Designing a minibinder against an AMP-binding enzyme C-terminal domain

The target was an AMP-binding enzyme C-terminal domain-containing protein from unclassified Candidatus Hydrogenedentes.

Target sequence: MFKTGGENVFPCEIETVLEAHPAVLYSAVIAAPDNIYDEVAHAHVMVVPGAKVTVEELEAWCREHLASFRVPRILRIHPSLPLLASGKVDKLRLREMTEET

Starting binder sequence: SSEDDIILEILYEIFVILTEIYKKIRKKIKKAKKKEKKGDSDDKREELKKLLRMLEKLMKIMKEVKKEIVRVMQRKQQQ

Predicted structure:
């Protein structure tokens, strides 16, 4: 859980909505610093290869199913995401990968 | 393995086809919801219910194809 403009945001709620999209295989929502809102949601998504889905389509999907303050500020589609043995996304590893660049 | 690569290619192509069908059904649902809100007949209400049931079945099928994709990807990673 993190706060965006004083509102509680739960990454799993956003991830559940993203993974309900037919083309989404995995997702991970990470809190990122923001000068105005304290922290904002950054969404990292892996889609089925060959599924012609865009970042804009996934953002519209989020706006359709989430209250505005929960919609990810940034959404990126990745060719792969680091996974734990359980099959869940390794958020620690993902955060390291994005901070190192 | 090369067998897993072939299986994934086939599953991806199947999923792309399913996604195209999904988009078409969603467009029909969006149009049907617009007609129902205008106080249309019981026939239009039943059409919307039928489309929603079709979408539900399609999403279940797509979910099963996604599970198989994940299973094959995990098998490939362990090699």
């Amino acid at each position: 859980m993190f706060k965006t403009g004083g509102e509680n945001v739960f990454p799993c709620e956003i991830e559940t909505v993203l993974e309900a999209h037919p083309a989404v295989l995995y997702s991970a929502v990470i809190a990122a610093p923001d000068n105005i809102y304290d922290e904002v949601a950054h969404a990292h998504v892996m889609v089925v290869p060959g599924a012609k889905v865009t970042v804009e389509e996934l953002e519209a999907w989020c706006r359709e199913h989430l209250a505005s303050f929960r919609v990810p500020r940034i959404l990126r589609i990745h060719p792969s995401l680091p996974l734990l043995a359980s099959g869940k996304v390794d958020k620690l590893r993902l955060r390291e990968m994005t901070e190192e660049t | 393995s090369s067998e897993d690569d072939i299986i994934l290619e086939i599953l991806y192509e199947i999923f792309v086809i399913l996604t195209e069908i999904y988009k078409k059904i969603r467009k029909k649902i969006k149009k049907a919801k617009k007609k129902e809100k205008k106080g249309d007949s019981d026939d239009k209400r039943e059409e919307l219910k039928k489309l929603l049931r079709m979408l539900e079945k399609l999403m279940k099928i797509m979910k099963e194809v996604k599970k198989e994709i994940v299973r094959v990807m995990q098998r490939k990673q362990q090699q």

All structures and effects on binding described here came from computer predictions, not from measurements at the bench.

The first round made two swaps in the binder's first helix, F15Y and R26Q. F15 had rested against target loop residues P22, A23 and V48, and R26 had formed a salt bridge with target E64. The pair was predicted to be harmless. Y15 gained a hydrogen bond to the backbone of target P22, while binder K66 lost its own and Q26 gave up the salt bridge. Gains and losses may have cancelled, and the starting design was retained.

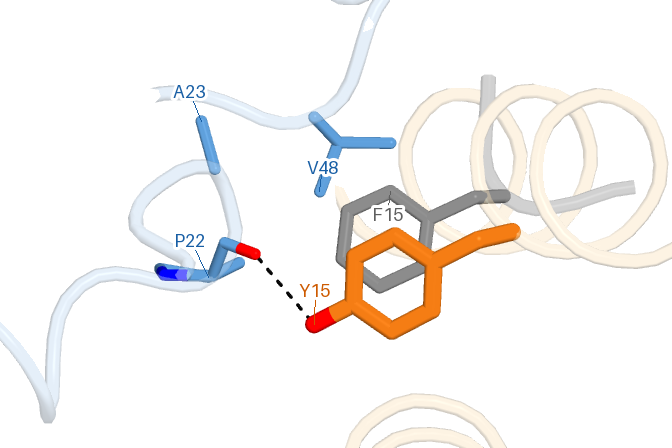
F15Y beside target P22, A23 and V48, with the old side chain in gray, the new one in orange and target residues in blue. The close-ups each come from a single predicted structure, whose polar contacts are dashed; the text goes by what most predictions agree on, which may be fewer bonds.

Round two tried V70A in the binder's second helix, where valine had leaned on Y26 in a target strand. Affinity was expected to stay about the same. Alanine only grazed target P49, suggesting that the valine contact had been worth little. The swap was not kept.

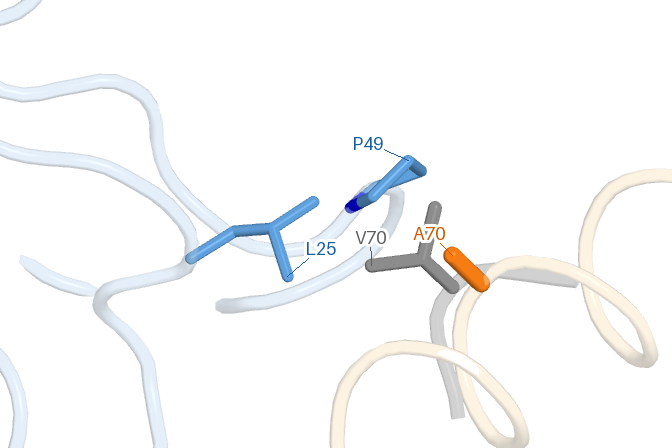
V70A near target L25 and P49, with the old binder laid onto the new pose.

Round three combined R26Y and V70G, replacing the binder's partners for target E64 and Y26. The model scored this level with the starting design, which stayed in place. The new tyrosine found no lasting partner and glycine scarcely reached target Y26, although binder Q74 gained a hydrogen bond to the backbone of target A85. Neither original side chain appeared essential.

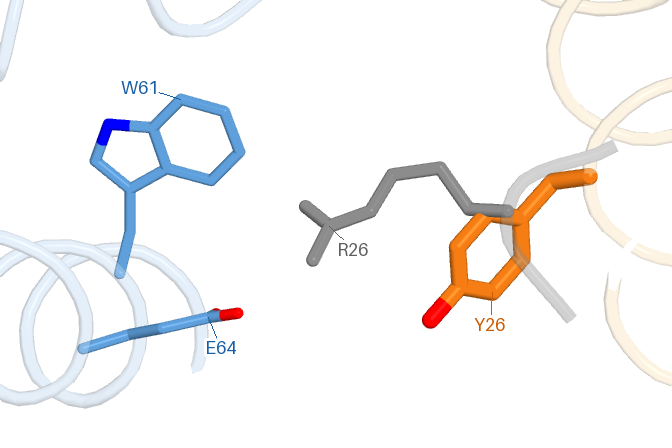
R26Y with target W61 and E64.

In round four came K23W and M59E. Binder K23 had hydrogen-bonded to the backbone of target K52, and M59 had brushed target A20. Neither a gain nor a loss was predicted. Tryptophan settled against target H21 and P22, while the glutamate made no stable contact. The added ring surface may only have offset the hydrogen bonds lost by binder K23 and K66, and both swaps were dropped.

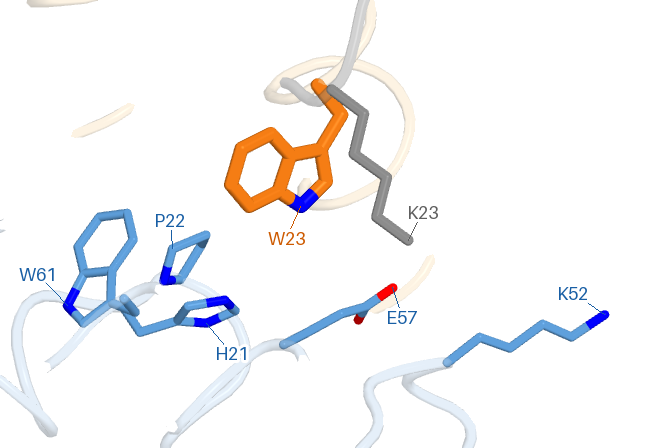
K23W among target H21, P22, K52, E57 and W61.

Round five introduced Y12L and F15H. Binder Y12 had lain against target P49, and F15 against target P22, A23 and V48. The result was a large predicted gain, and this became the best design so far. Leucine kept the P49 contact, while histidine stayed against V48 and hydrogen-bonded to the backbone of P22. In the second helix, binder V70, M73 and Q74 gained contacts with target L25, P49 and L83, respectively, though binder K23 and K66 each lost a hydrogen bond. Smaller side chains may have let both helices seat better, but this round could not divide the credit between the swaps.

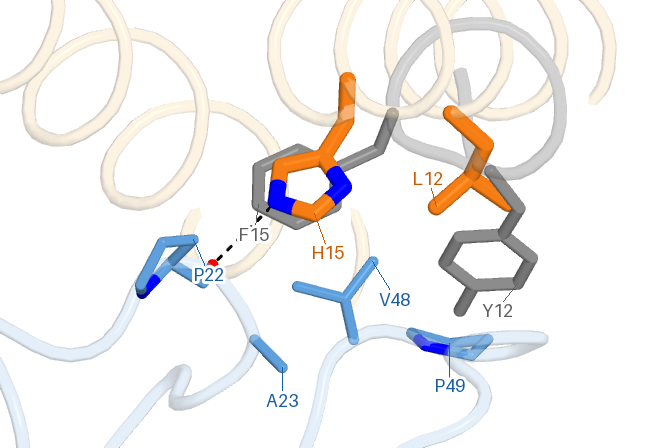
F15H and Y12L beside target P22, A23, V48 and P49.

Round six tested H15N and V70I on that design. Binder H15 had linked target P22 and V48, and V70 had touched target L25 and Y26. Together the swaps were expected to reduce affinity sharply, and they were discarded. Asparagine remained near V48 but lacked the hydrogen bond to P22. Isoleucine kept the valine's contacts, yet binder Q74 lost target L83. The missing bond, the extra bulk at position 70, or both could have been responsible.

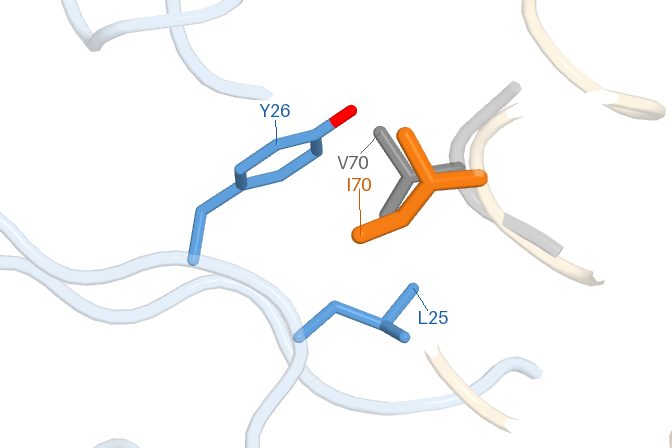
V70I next to target L25 and Y26.

Round seven paired L12H with V70L, changing the binder residues that lay against target P49 and against target L25 and Y26. This variant scored far below the best design so far and was set aside. The model could not place it on the target with confidence, so no new contacts could be read. A polar ring may have suited the proline poorly, or leucine may have crowded the strand.

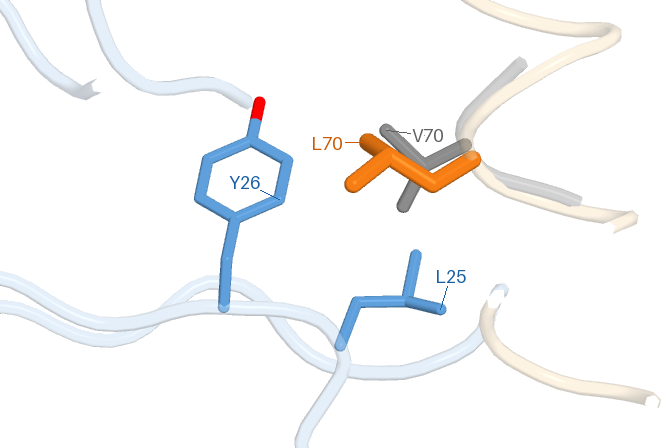
V70L with target L25 and Y26.

Round eight returned to V70A, now in a binder whose valine touched both target L25 and Y26. This time it was predicted to be helpful and was carried forward. Alanine kept the contact with L25, and binder M73 reached that leucine too, while binder K66 lost it. A small side chain plausibly let the helix nestle against the strand. The contrast with round two suggested that this benefit depended on the earlier swaps at positions 12 and 15.

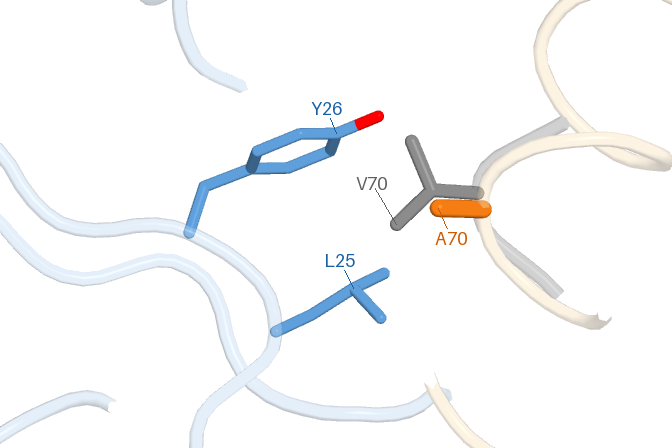
V70A alongside target L25 and Y26.

Round nine made the single swap I69S, at a binder position that had pressed against target L25. A large loss was predicted, and isoleucine was retained. Serine only skimmed target V48, and the whole binder shifted. L12 came off target P49, and H15 lost both target V48 and its hydrogen bond to target P22. New contacts with target A20, P22 and H65 evidently did not compensate. The hydrophobic pairing of I69 with L25 had probably anchored the pose.

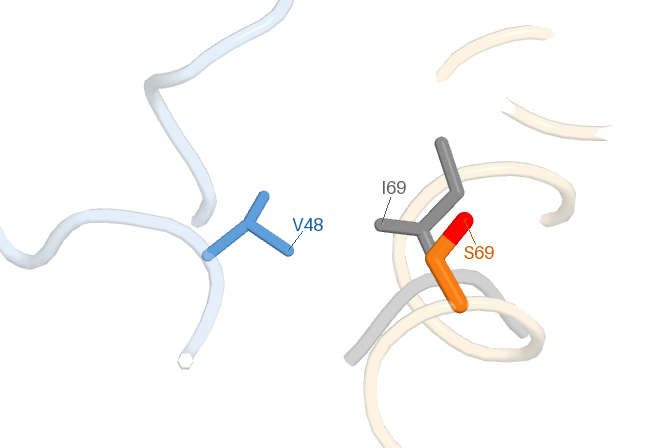
I69S near target V48, with the old binder laid onto the new pose.

Round ten brought Y22V and M62V, at two binder positions that had both touched target P22. The predicted affinity hardly moved, and neither swap was kept. V62 held on to the proline, whereas V22 was only just within reach. Binder R26 gained a contact with target W61, and binder M59 with target P22, so neighbours may have made up for the shorter side chains.

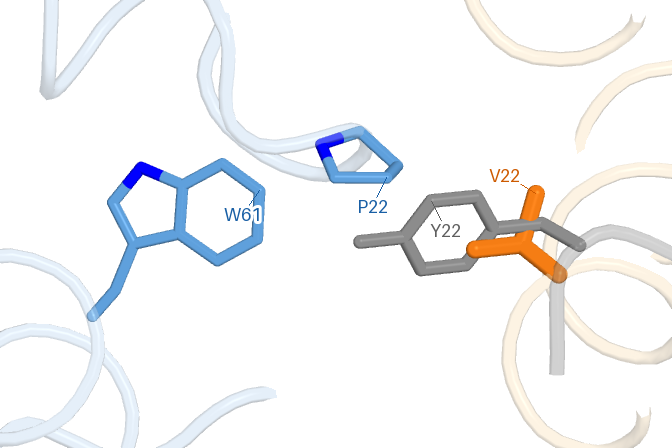
Y22V with target P22 and W61.

In round eleven, L12Y restored the original residue where binder leucine had met target P49. The swap was expected to hurt and was rejected. Tyrosine still touched P49, but binder M73 no longer did, and binder R26 lost its salt bridge with target E64. The larger ring may have disturbed the seating of both helices. This suggested that leucine had supplied part of the gain in round five.

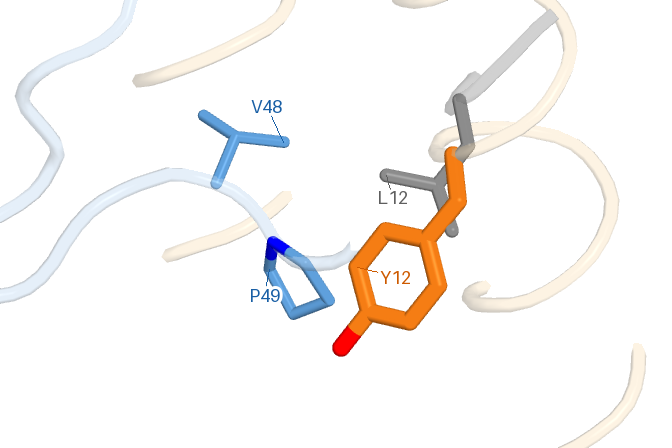
L12Y beside target V48 and P49.

Round twelve reversed a charge with E56R, at a binder position without a lasting hold on the target. It was predicted to be harmless but brought no benefit, and it was not adopted. Arginine found no partner either, probably because it lay too far from the target.

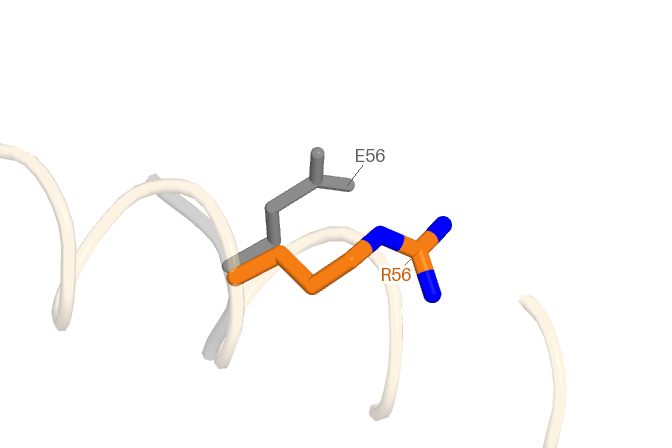
E56R, with no target residue close enough to be drawn.

Round thirteen joined T19Y with Y22F. Binder T19 had made no consistent contact, and Y22 had rested on target P22. The pair was expected to enhance affinity and entered the best design so far. Y19 reached target H21, A23 and V53, while F22 touched both P22 and W61, a residue in a target helix. Binder R26 and M59 also met W61, and binder K66 regained target L25. The rings probably helped by burying more nonpolar surface, though neither swap was tested alone.

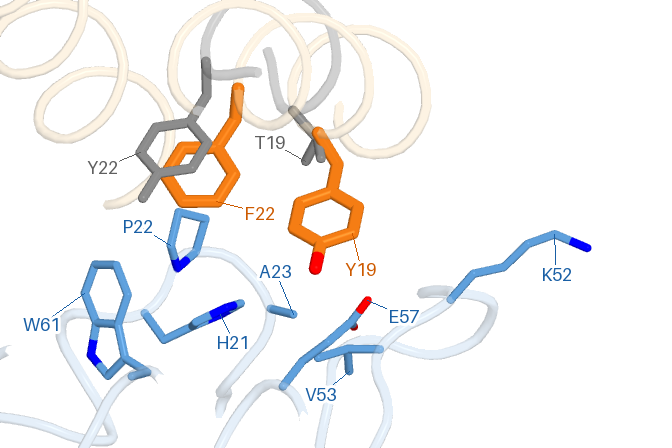
T19Y and Y22F among target H21, P22, A23, K52, V53, E57 and W61.

Round fourteen tried I14T, where the binder's isoleucine had not engaged the target. The variant scored about the same and was left behind. Threonine also stayed out of contact, consistent with a position outside the interface.

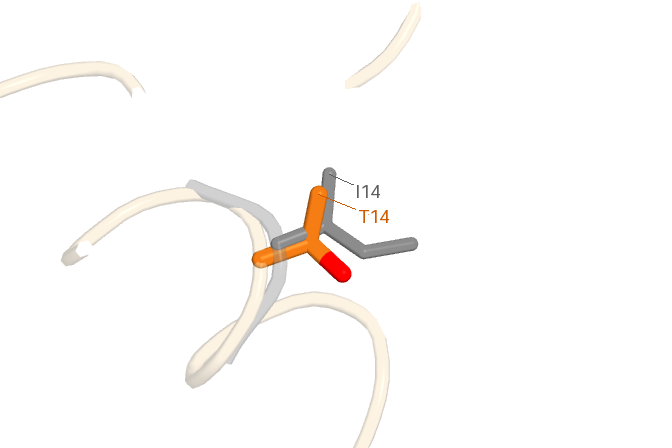
I14T, with no target residue near enough to be shown.

Round fifteen combined R26Y with Q78N. Binder R26 had lain against target W61 and formed the salt bridge with target E64, whereas Q78 had no regular partner. No real change in affinity was predicted, so the swaps were not kept. Unlike in round three, the tyrosine touched both W61 and E64 and hydrogen-bonded to E64, while binder K30 took over the salt bridge. N78 remained unengaged. One set of contacts had apparently replaced another of similar value.

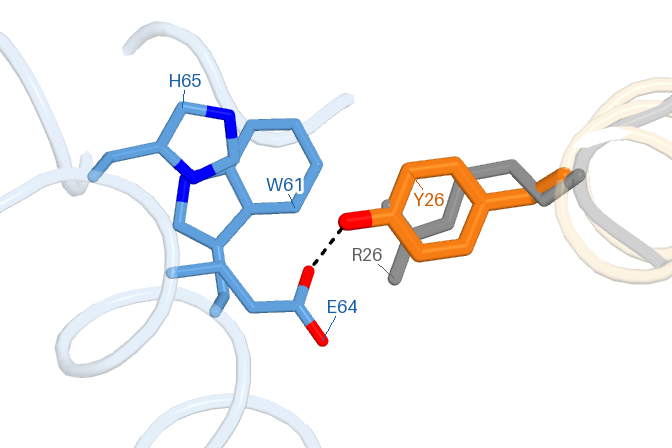
R26Y beside target W61, E64 and H65.

Round sixteen made S2L, near the binder's N-terminus, and E47K, in its second helix. Neither old residue had held on to the target. The model gave neither a gain nor a loss, and the design stayed as it was. The new side chains made no lasting contacts either, which probably explained their lack of effect.

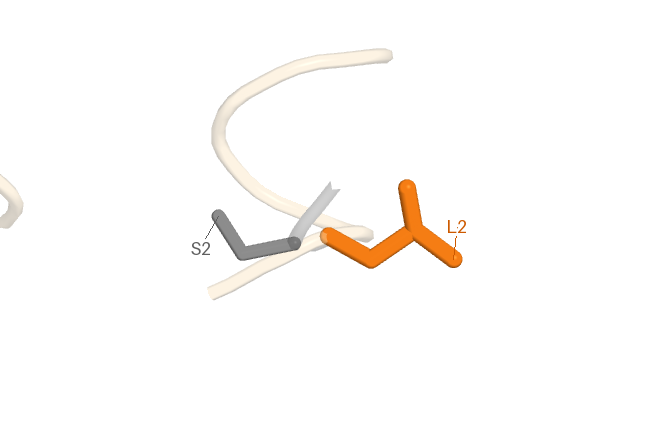
S2L, with no target residue in drawing range.

The best design overall came from round thirteen and carried Y12L, F15H, T19Y, Y22F and V70A. It scored far above the starting design, and its interface was predicted with confidence.

Final binder sequence: SSEDDIILEILLEIHVILYEIFKKIRKKIKKAKKKEKKGDSDDKREELKKLLRMLEKLMKIMKEVKKEIARVMQRKQQQ

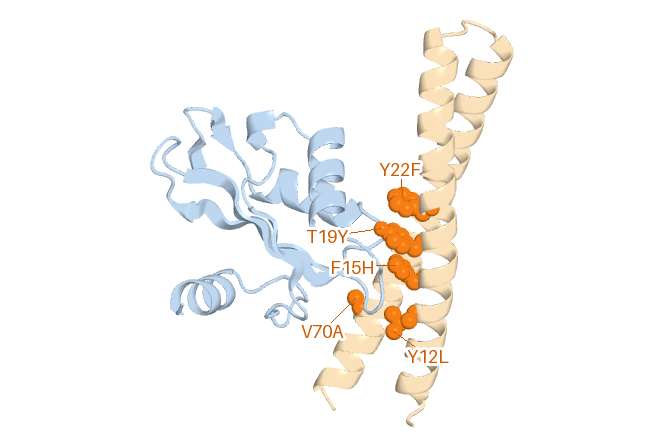
The final complex, with the target in pale blue, the binder in pale orange and side chains that differ from the start as orange spheres.

Overall, the predictions favored a binder that covered the target's loops around P22 and P49, the strand at L25 and the helix face at W61. On the binder's first helix, they favored leucine at 12 against target P49, and histidine at 15 to touch target V48 and hydrogen-bond to the backbone of target P22. Aromatic rings at 19 and 22 were favored as a pair, extending the interface to target V53 and W61. Position 26 accepted either arginine or tyrosine beside target E64.

On the second helix, the predictions favored hydrophobic isoleucine at 69 against target L25, with a small alanine at 70. Binder M59, M62 and M73 added nonpolar contacts, and Q74 hydrogen-bonded to target Y26. Binder K66 hydrogen-bonded to the backbone of target E19, H21 and V24, although its importance was never tested by a swap.

The clearest things to avoid were a small polar residue at binder position 69 and a bulky tyrosine at 12. Larger side chains at 70 also accompanied heavy predicted losses, but only together with asparagine at 15 or histidine at 12, so the blame remained uncertain. Swaps at positions that stayed clear of the target offered no predicted benefit.